# Editing a minibinder against an MnmA-like domain

Target, a tRNA-specific 2-thiouridylase MnmA-like central domain-containing protein from the Chryseobacterium group: MSTKGQLVEIPEHSPLYRRKKPLFPSKEEELRWESQVPHYSLFDGFLVGDHSGTEHYKLGQRKGINVGGKKAPLYVIAIDHTENRVFVGEGKDHPALWRKVLTFNPEQLEGMHGFKFTQGEMENGIPVAVEAHSLENPVHAKFYVFGSEVFLEAENQFPLTLLDENLILRDEQQIIAILKIKNIN

Starting minibinder, 71 residues: PPPPTPEERRALRREHKRELEALLREFIAELEEVEGDSEEDRELVAFIKESYRRNRQYLDERFYRRWYGLQ

Computed backbone of the complex, before any changes:
Amino acid sequence: MSTKGQLVEIPEHSPLYRRKKPLFPSKEEELRWESQVPHYSLFDGFLVGDHSGTEHYKLGQRKGINVGGKKAPLYVIAIDHTENRVFVGEGKDHPALWRKVLTFNPEQLEGMHGFKFTQGEMENGIPVAVEAHSLENPVHAKFYVFGSEVFLEAENQFPLTLLDENLILRDEQQIIAILKIKNIN
Amino acid sequence: PPPPTPEERRALRREHKRELEALLREFIAELEEVEGDSEEDRELVAFIKESYRRNRQYLDERFYRRWYGLQ
């Protein structure tokens, strides 16, 4: 069942991407803040077209977005199934295509991490290489486990598409954990 | 393409009116959510207003293209 909707471009200079980072009482609160995904509205951007259903789109998708007059390709940066809106950004360097921190539910985490590291070590961050099918090279990051939340903090940044992939976490010696795909907020 | 029939034009006009009314309602709601008048708040209001102007222009241009049977 296809429900028609709007294509909305969010400009790279959007006020959304200029959030001032507060001071946090803990690393856990800092990571949680950094992992938040903007909830885009129509007035965060500009109408650029129409679509025939949100189900036809994936995060990071370039193909099938037929909007003329742009200097670079448009990429899907968010999908709102409730309002039937697909949000797009111009160019591969658009801020919304990259994440500094990813968050996961504990049920997505499997592996030997609990046998290898203490809880304190995991709360201080374990250096890992993050591997995924779409990555030519691992992304270096820190792996954190707090009570009910799991975080990856990139040394540089993660591509947005990692939200839709199984991730392998490796230290210098071995695979220590896998983060499996689940419903992503 | 053939020009729209009178019935098709009436439908286009009704759709355009609904879209403009929805756009205006959402615009007012977005402006009302900005509670302060700091420099950041004024910048945000300016952005919301520019978004409204461009979104209104988009809808008007699409309406004209459909009304005259253009692409």

Two binder helices cover a target loop and the adjoining strand. Binder Leu23, Glu26, Phe27 and Glu30 in helix 1, with Ile48, Ser51 and Tyr52 in helix 2, surround the loop's Phe43. Helix 2 then follows the target strand from Phe46 to Asp50.

All structures here, and all judgments of whether an edit strengthens, weakens or preserves binding, are computed rather than measured. Each variant is made from and compared with the working design, the best so far.

## 1. p.Arg54Gln

Q: Is the binder predicted to bind better with p.Arg54Gln?

A: No, far worse. Binder Arg54 rests against target Phe46, and with glutamine no reliable complex emerges. The longer arginine may cover the ring more fully.

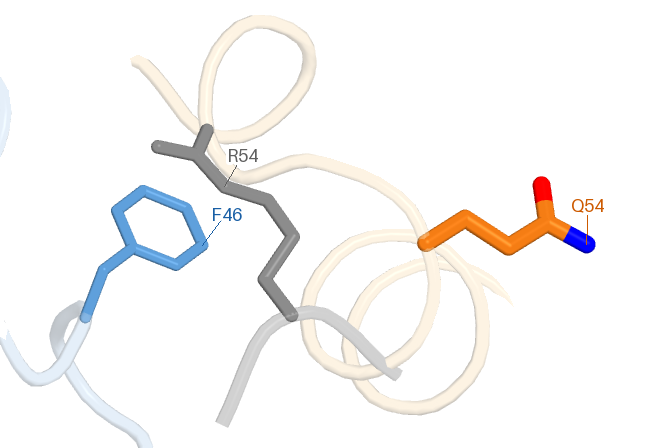
p.Arg54Gln laid onto the starting pose beside target Phe46, with the old side chain gray, the new one orange and the target blue. These views use one predicted model apiece and draw its polar contacts as dashes; the discussion ignores those that don't recur across predictions.

## 2. p.Ala22Arg

Q: Would p.Ala22Arg help or hurt the modelled interaction?

A: Hurt, badly. The binder's placement becomes uncertain, although its Ala22, in helix 1, has no lasting target contact. The contacts do not explain this loss.

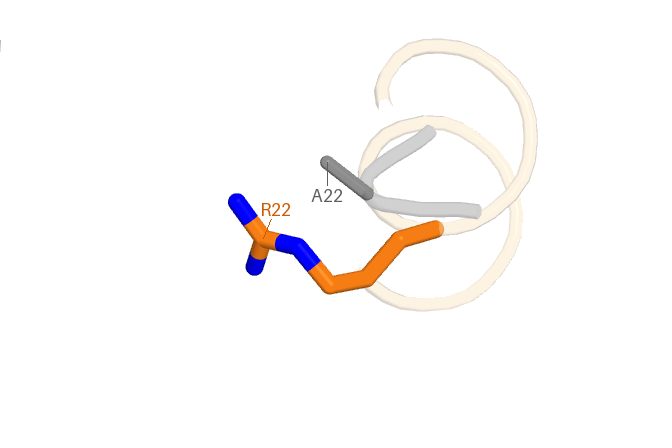
p.Ala22Arg on the starting pose, with no target residue near enough to draw.

## 3. p.Tyr58Trp

Q: What is the expected affinity change for p.Tyr58Trp?

A: A large decrease. Binder Tyr58 lies along target Leu47, Val48 and Gly49. Tryptophan keeps an aromatic face but yields no dependable pose, so aromatic character alone seems insufficient in this sequence.

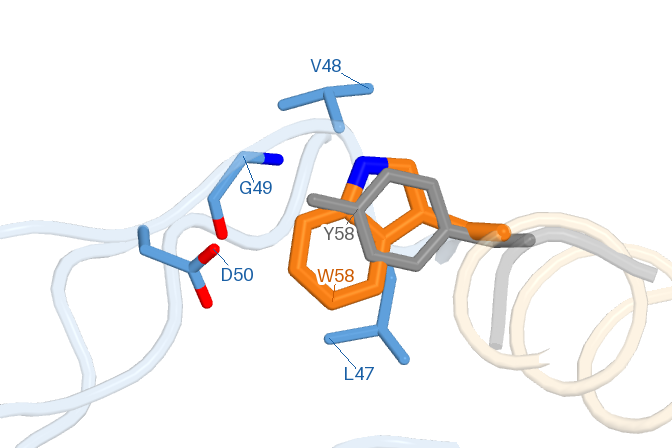
p.Tyr58Trp on the starting pose, along target Leu47 to Asp50.

## 4. p.Tyr58Gln

Q: Does the p.Tyr58Gln variant lose predicted affinity?

A: Yes, a great deal, and its docking is unresolved. Flexible, polar glutamine probably cannot replace the flat surface that tyrosine lays against the target strand.

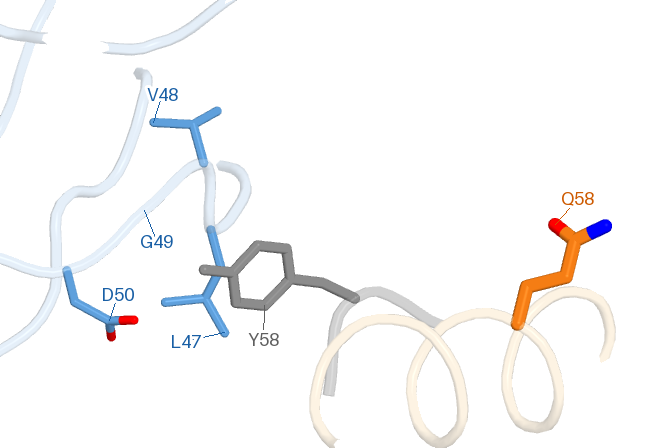
p.Tyr58Gln on the starting pose, along target Leu47 to Asp50.

## 5. p.Phe27Trp

Q: Is binding predicted to improve with p.Phe27Trp?

A: No, it is much worse. Binder Phe27 helps enclose target Phe43. The larger indole may crowd that cluster, which would explain why no convincing complex remains.

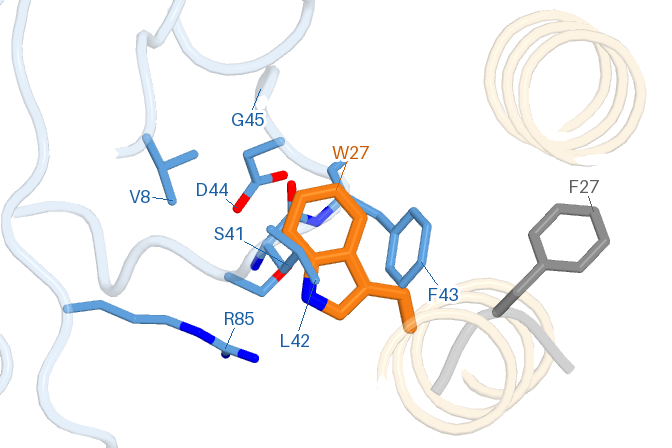
p.Phe27Trp on the starting pose, near target Leu42, Phe43 and Arg85.

## 6. p.Glu32Ala, p.Arg54Gln, p.Tyr58Trp, p.Arg62Lys

Q: Would these edits together help or hurt the predicted interaction?

A: Hurt, severely, leaving no clear binding mode. Binder Glu32 makes no steady contact, whereas Arg62 forms a salt bridge with target Asp50. The edits at 54 and 58 each fail alone, so the other two cannot be judged.

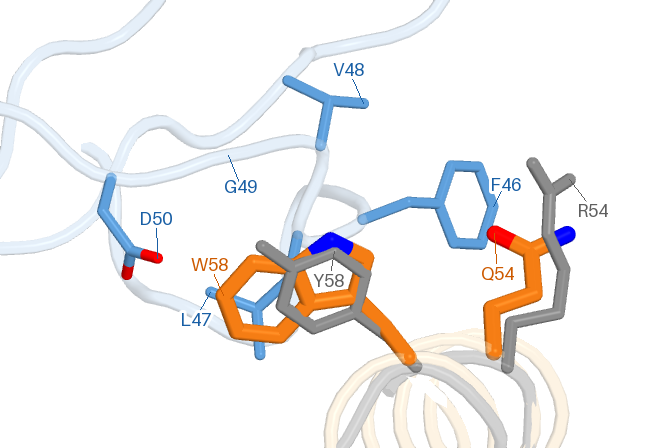
p.Tyr58Trp and p.Arg54Gln on the starting pose, along target Phe46 to Asp50.

## 7. p.Glu26Asp

Q: What affinity change is expected for p.Glu26Asp?

A: A steep decrease. Binder Glu26 touches target Leu42 and Phe43 and pairs with Arg85. Aspartate keeps the charge but is one carbon shorter, and the loss of a reliable pose suggests that reach matters.

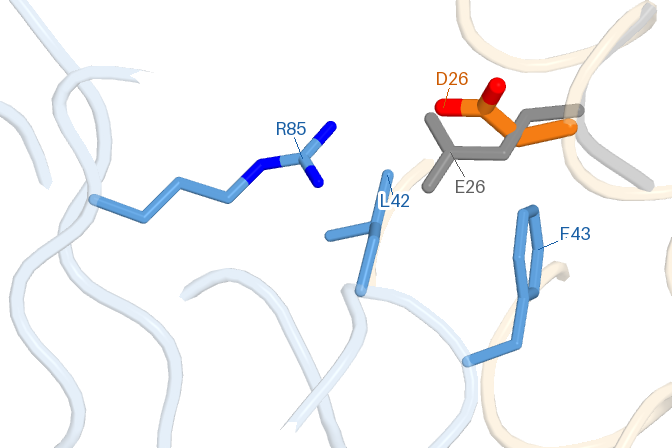
p.Glu26Asp on the starting pose, near target Leu42, Phe43 and Arg85.

## 8. p.Glu26Val

Q: Does the p.Glu26Val variant lose computed affinity?

A: Yes, heavily, and its position becomes doubtful. Valine is short and uncharged, so it cannot form the bridge to target Arg85. Its branching may also weaken helix 1.

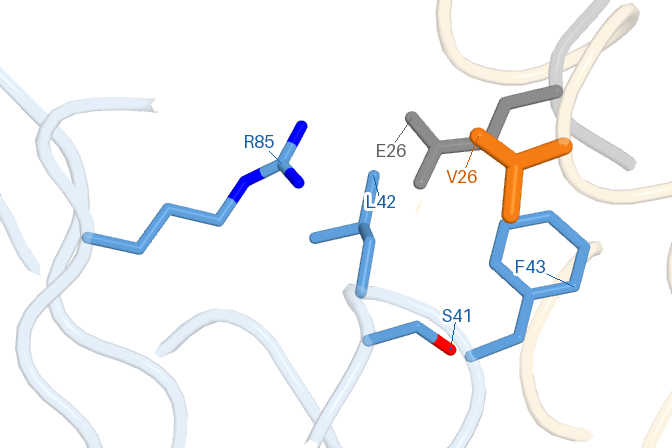
p.Glu26Val with target Ser41, Leu42, Phe43 and Arg85.

## 9. p.Phe27Leu, p.Phe47Met, p.Glu50Asp, p.Leu59Ile

Q: Is the binder expected to bind better with this combination?

A: No, far worse, with no trustworthy pose. Beforehand, binder Phe27 meets target Phe43, and binder Phe47 meets target Pro11, Pro15, Asp44 and Phe46. Binder Glu50 and Leu59 touch target Phe46 and Leu47, respectively. Losing two rings may be costly, but no edit is isolated.

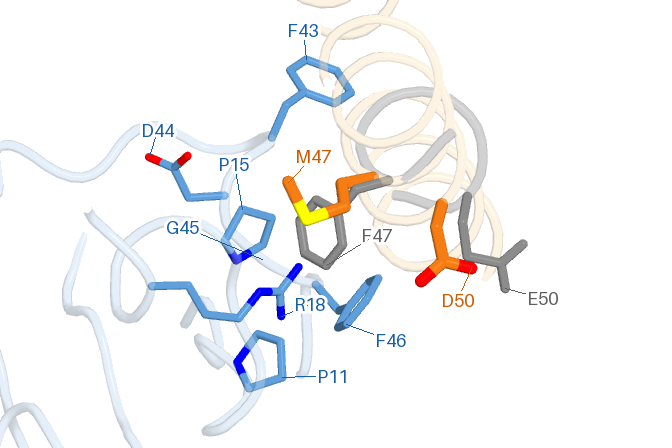
p.Phe47Met and p.Glu50Asp on the starting pose, near target Pro11, Pro15 and Phe46.

## 10. p.Glu50Met

Q: Would p.Glu50Met help or hurt predicted binding?

A: Hurt, greatly. Binder Glu50 only grazes target Phe46. Methionine might seem a better neighbour for a ring, yet the complex becomes uncertain, for reasons the contacts do not reveal.

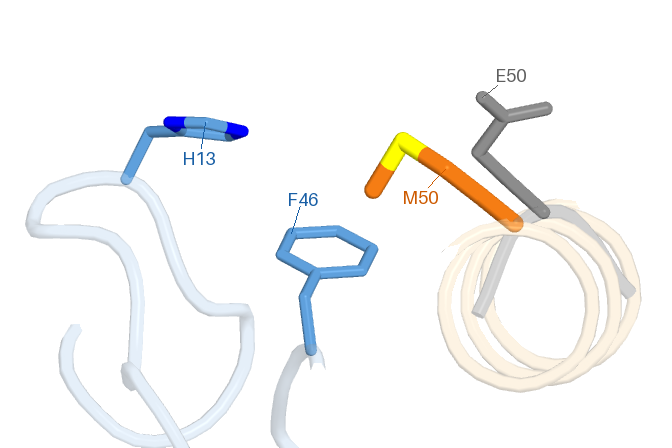
p.Glu50Met on the starting pose, near target His13 and Phe46.

## 11. p.Phe27Tyr, p.Tyr52Leu, p.Arg54Val, p.Asn55Phe

Q: What is the expected affinity change for this variant?

A: A large decrease, with no settled placement. Binder Phe27 and Tyr52 originally touch target Phe43, and binder Arg54 covers target Phe46. Binder Asn55 hydrogen-bonds to the backbone of target Leu47. A phenylalanine side chain cannot, which is one of several possible causes.

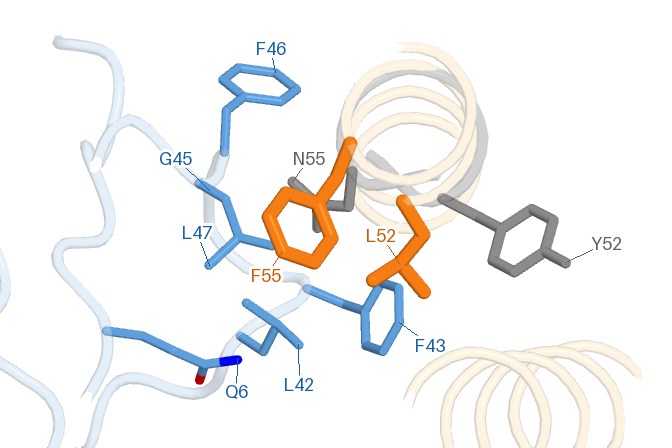
p.Asn55Phe and p.Tyr52Leu on the starting pose, near target Phe43, Phe46 and Leu47.

## 12. p.Glu40Gln, p.Phe47Leu, p.Glu50Asp, p.Asn55Gly

Q: Does this variant lose predicted affinity?

A: Yes, sharply, and no credible complex remains. Binder Glu40 and Glu50 merely brush target Lys20 and Phe46, respectively. Losing the ring at 47 or the amide at 55 seems likelier to matter, and glycine can loosen a helix, but these effects are inseparable here.

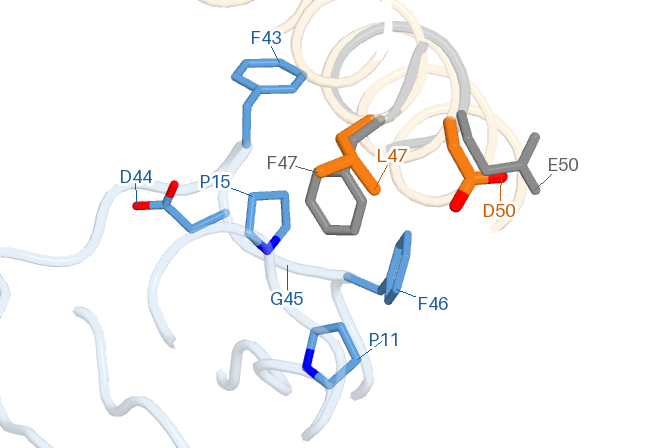
p.Phe47Leu and p.Glu50Asp on the starting pose, near target Pro11, Pro15 and Phe46.

## 13. p.Ser51Leu

Q: Is modelled binding better with p.Ser51Leu?

A: No, much worse, and the docking is unreliable. Binder Ser51 fits against target Phe43 and Phe46 and hydrogen-bonds to the Gly45 backbone. Leucine lacks the hydroxyl and is probably too bulky.

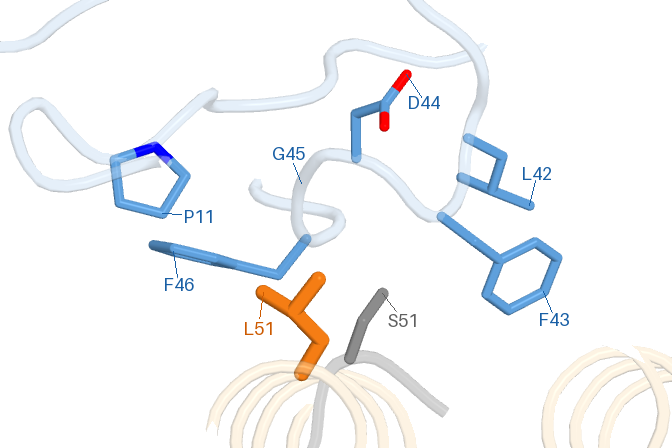
p.Ser51Leu with target Phe43, Gly45 and Phe46.

## 14. p.Leu23Val, p.Phe47Lys, p.Ser51Ala, p.Arg54Gln

Q: Would these edits help or hurt the computed interaction?

A: Hurt, badly, leaving the pose undefined. They shorten binder Leu23 beside target Phe43, replace a ring with a charge near the target prolines, and remove the hydroxyl facing target Gly45. Any could contribute, though p.Arg54Gln is already damaging alone.

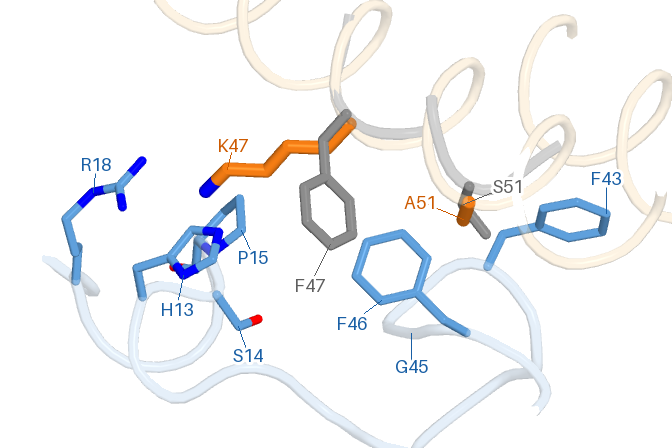
p.Phe47Lys and p.Ser51Ala on the starting pose, near target Pro15, Phe43, Gly45 and Phe46.

## 15. p.Phe47Trp, p.Arg54Gln, p.Tyr58Trp, p.Tyr64Phe

Q: What affinity change is expected from this set?

A: A large decrease, without a dependable complex. Binder Phe47 faces the target prolines, while binder Tyr64 has no stable contact. The individually harmful edits at 54 and 58 obscure whatever the other two do.

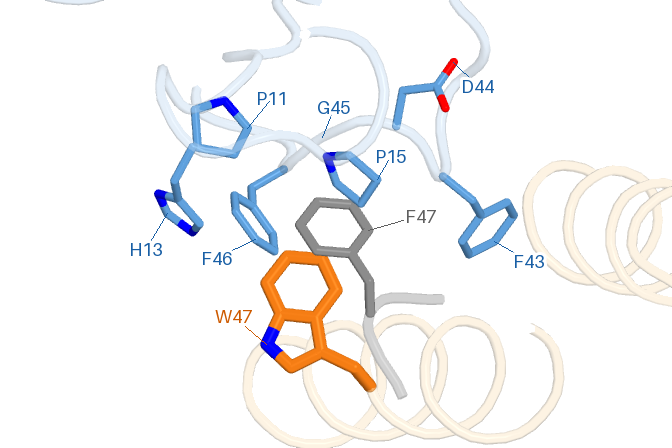
p.Phe47Trp on the starting pose, near target Pro11, His13, Pro15 and Phe46.

## 16. p.Ile48Gln

Q: Is the p.Ile48Gln variant predicted to lose affinity?

A: Yes, a great deal. Binder Ile48 leans on target Phe43, and glutamine gives no reliable pose. It may surrender nonpolar contact without gaining anything in return. The starting sequence remains the working design.

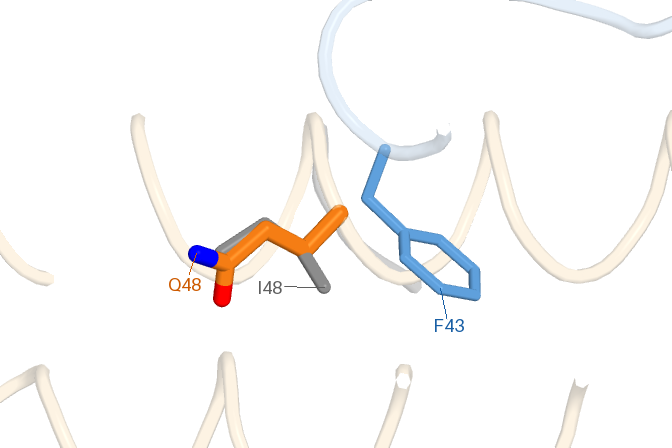
p.Ile48Gln on the starting pose, beside target Phe43.

## 17. p.Ala22Arg, p.Phe47Trp, p.Glu50Tyr, p.Tyr58Trp

Q: Is the binder predicted to bind better with these edits?

A: Yes, better, and all four enter the working design. Unlike alanine, binder Arg22 reaches target Glu83, making a salt bridge and a backbone hydrogen bond, though it also nears the positive Arg85. Binder Trp47 keeps target Pro11, Pro15 and Phe46, trades Asp44 for His13 and Ser14, and hydrogen-bonds to the Phe43 backbone. Binder Tyr50 rests on target Phe46, which glutamate only skims, and binder Trp58 retains the strand contacts.

Elsewhere, contact with target Leu42 passes from binder Glu26 to Asn55, and binder Ser51 leaves target Phe46. Binder Glu26 and Glu30 approach like charges on target Glu83 and Asp44, respectively.

The edits at 22 and 58 each fail alone, so their effects evidently depend on context. Broader aromatic packing at 47 and 50 may support them, but no single edit can take the credit.

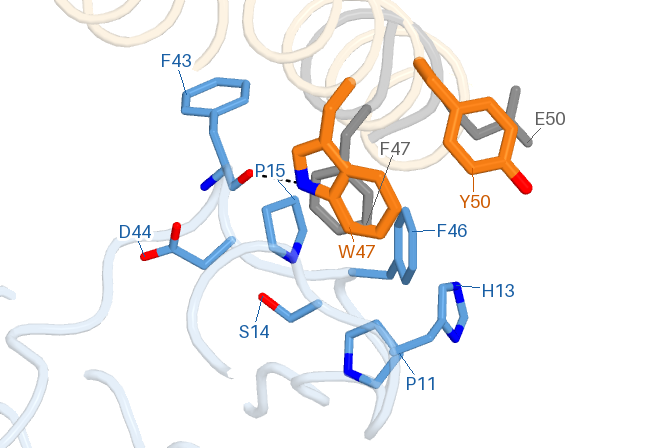
p.Phe47Trp and p.Glu50Tyr with target Pro11, His13, Ser14, Pro15, Phe43 and Phe46.

## 18. p.Ile48Lys

Q: Would p.Ile48Lys help or hurt the predicted interaction?

A: Help, and the edit is kept. Binder Lys48 preserves isoleucine's contact with target Phe43 and adds a salt bridge to Asp44. Its carbon chain and charged tip appear to do separate jobs. Glutamine lacks that charge, although its failure comes in a different background.

Binder Glu43 now touches target Pro15 and pairs with Arg18, while the hydrogen bond from binder Trp47 moves to the target Asp44 backbone. Binder Arg22 loses its backbone hydrogen bond, and binder Asn55 its packing against target Leu42.

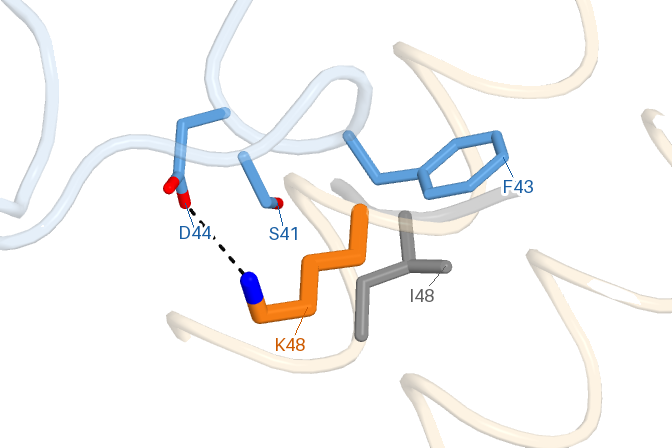
p.Ile48Lys with target Ser41, Phe43 and Asp44.

## The resulting design

Variant 18 is the best overall, carrying p.Ala22Arg, p.Phe47Trp, p.Ile48Lys, p.Glu50Tyr and p.Tyr58Trp. It is predicted to bind far better than the start, with a confidently modelled interface.

Final sequence: PPPPTPEERRALRREHKRELERLLREFIAELEEVEGDSEEDRELVAWKKYSYRRNRQWLDERFYRRWYGLQ

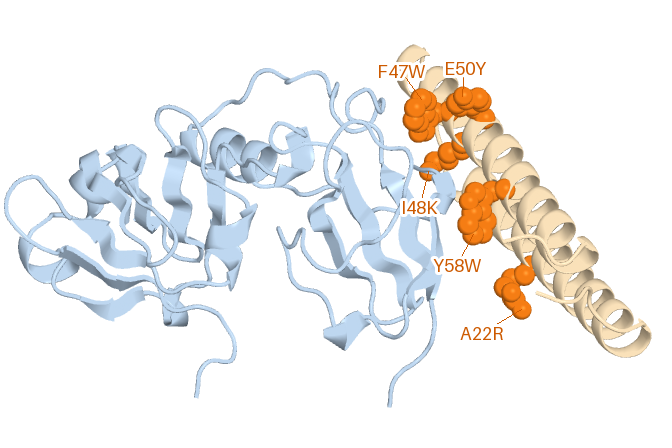
The final complex, with the target pale blue, the binder pale orange and side chains that differ from the start as orange spheres.

## What this target wants

The predictions favor enclosing target Phe43 with binder Leu23, Phe27 and Tyr52, bordered by long side chains that both pack and make polar contacts. Binder Glu26, Glu30 and Lys48 do this, reaching target Arg85, Ser41 and Asp44, respectively.

Along helix 2, they favor broad surfaces in combination: Trp47 against the target prolines, Tyr50 and Arg54 on target Phe46, and Trp58 and Leu59 on target Leu47. Small, polar binder Ser51 and Asn55 hydrogen-bond to the target backbone, while binder Glu43 and Arg62 pair with target Arg18 and Asp50 at either end. Binder Arg22 is not among the final interface's steady contacts.

The predictions argue against shorter side chains at binder positions 26 and 54, more bulk at 27 and 51, methionine at 50, and glutamine at 48 or 58. They also favor judging edits together, since arginine at 22 and tryptophan at 58 are harmful alone in the starting sequence yet belong to the best design.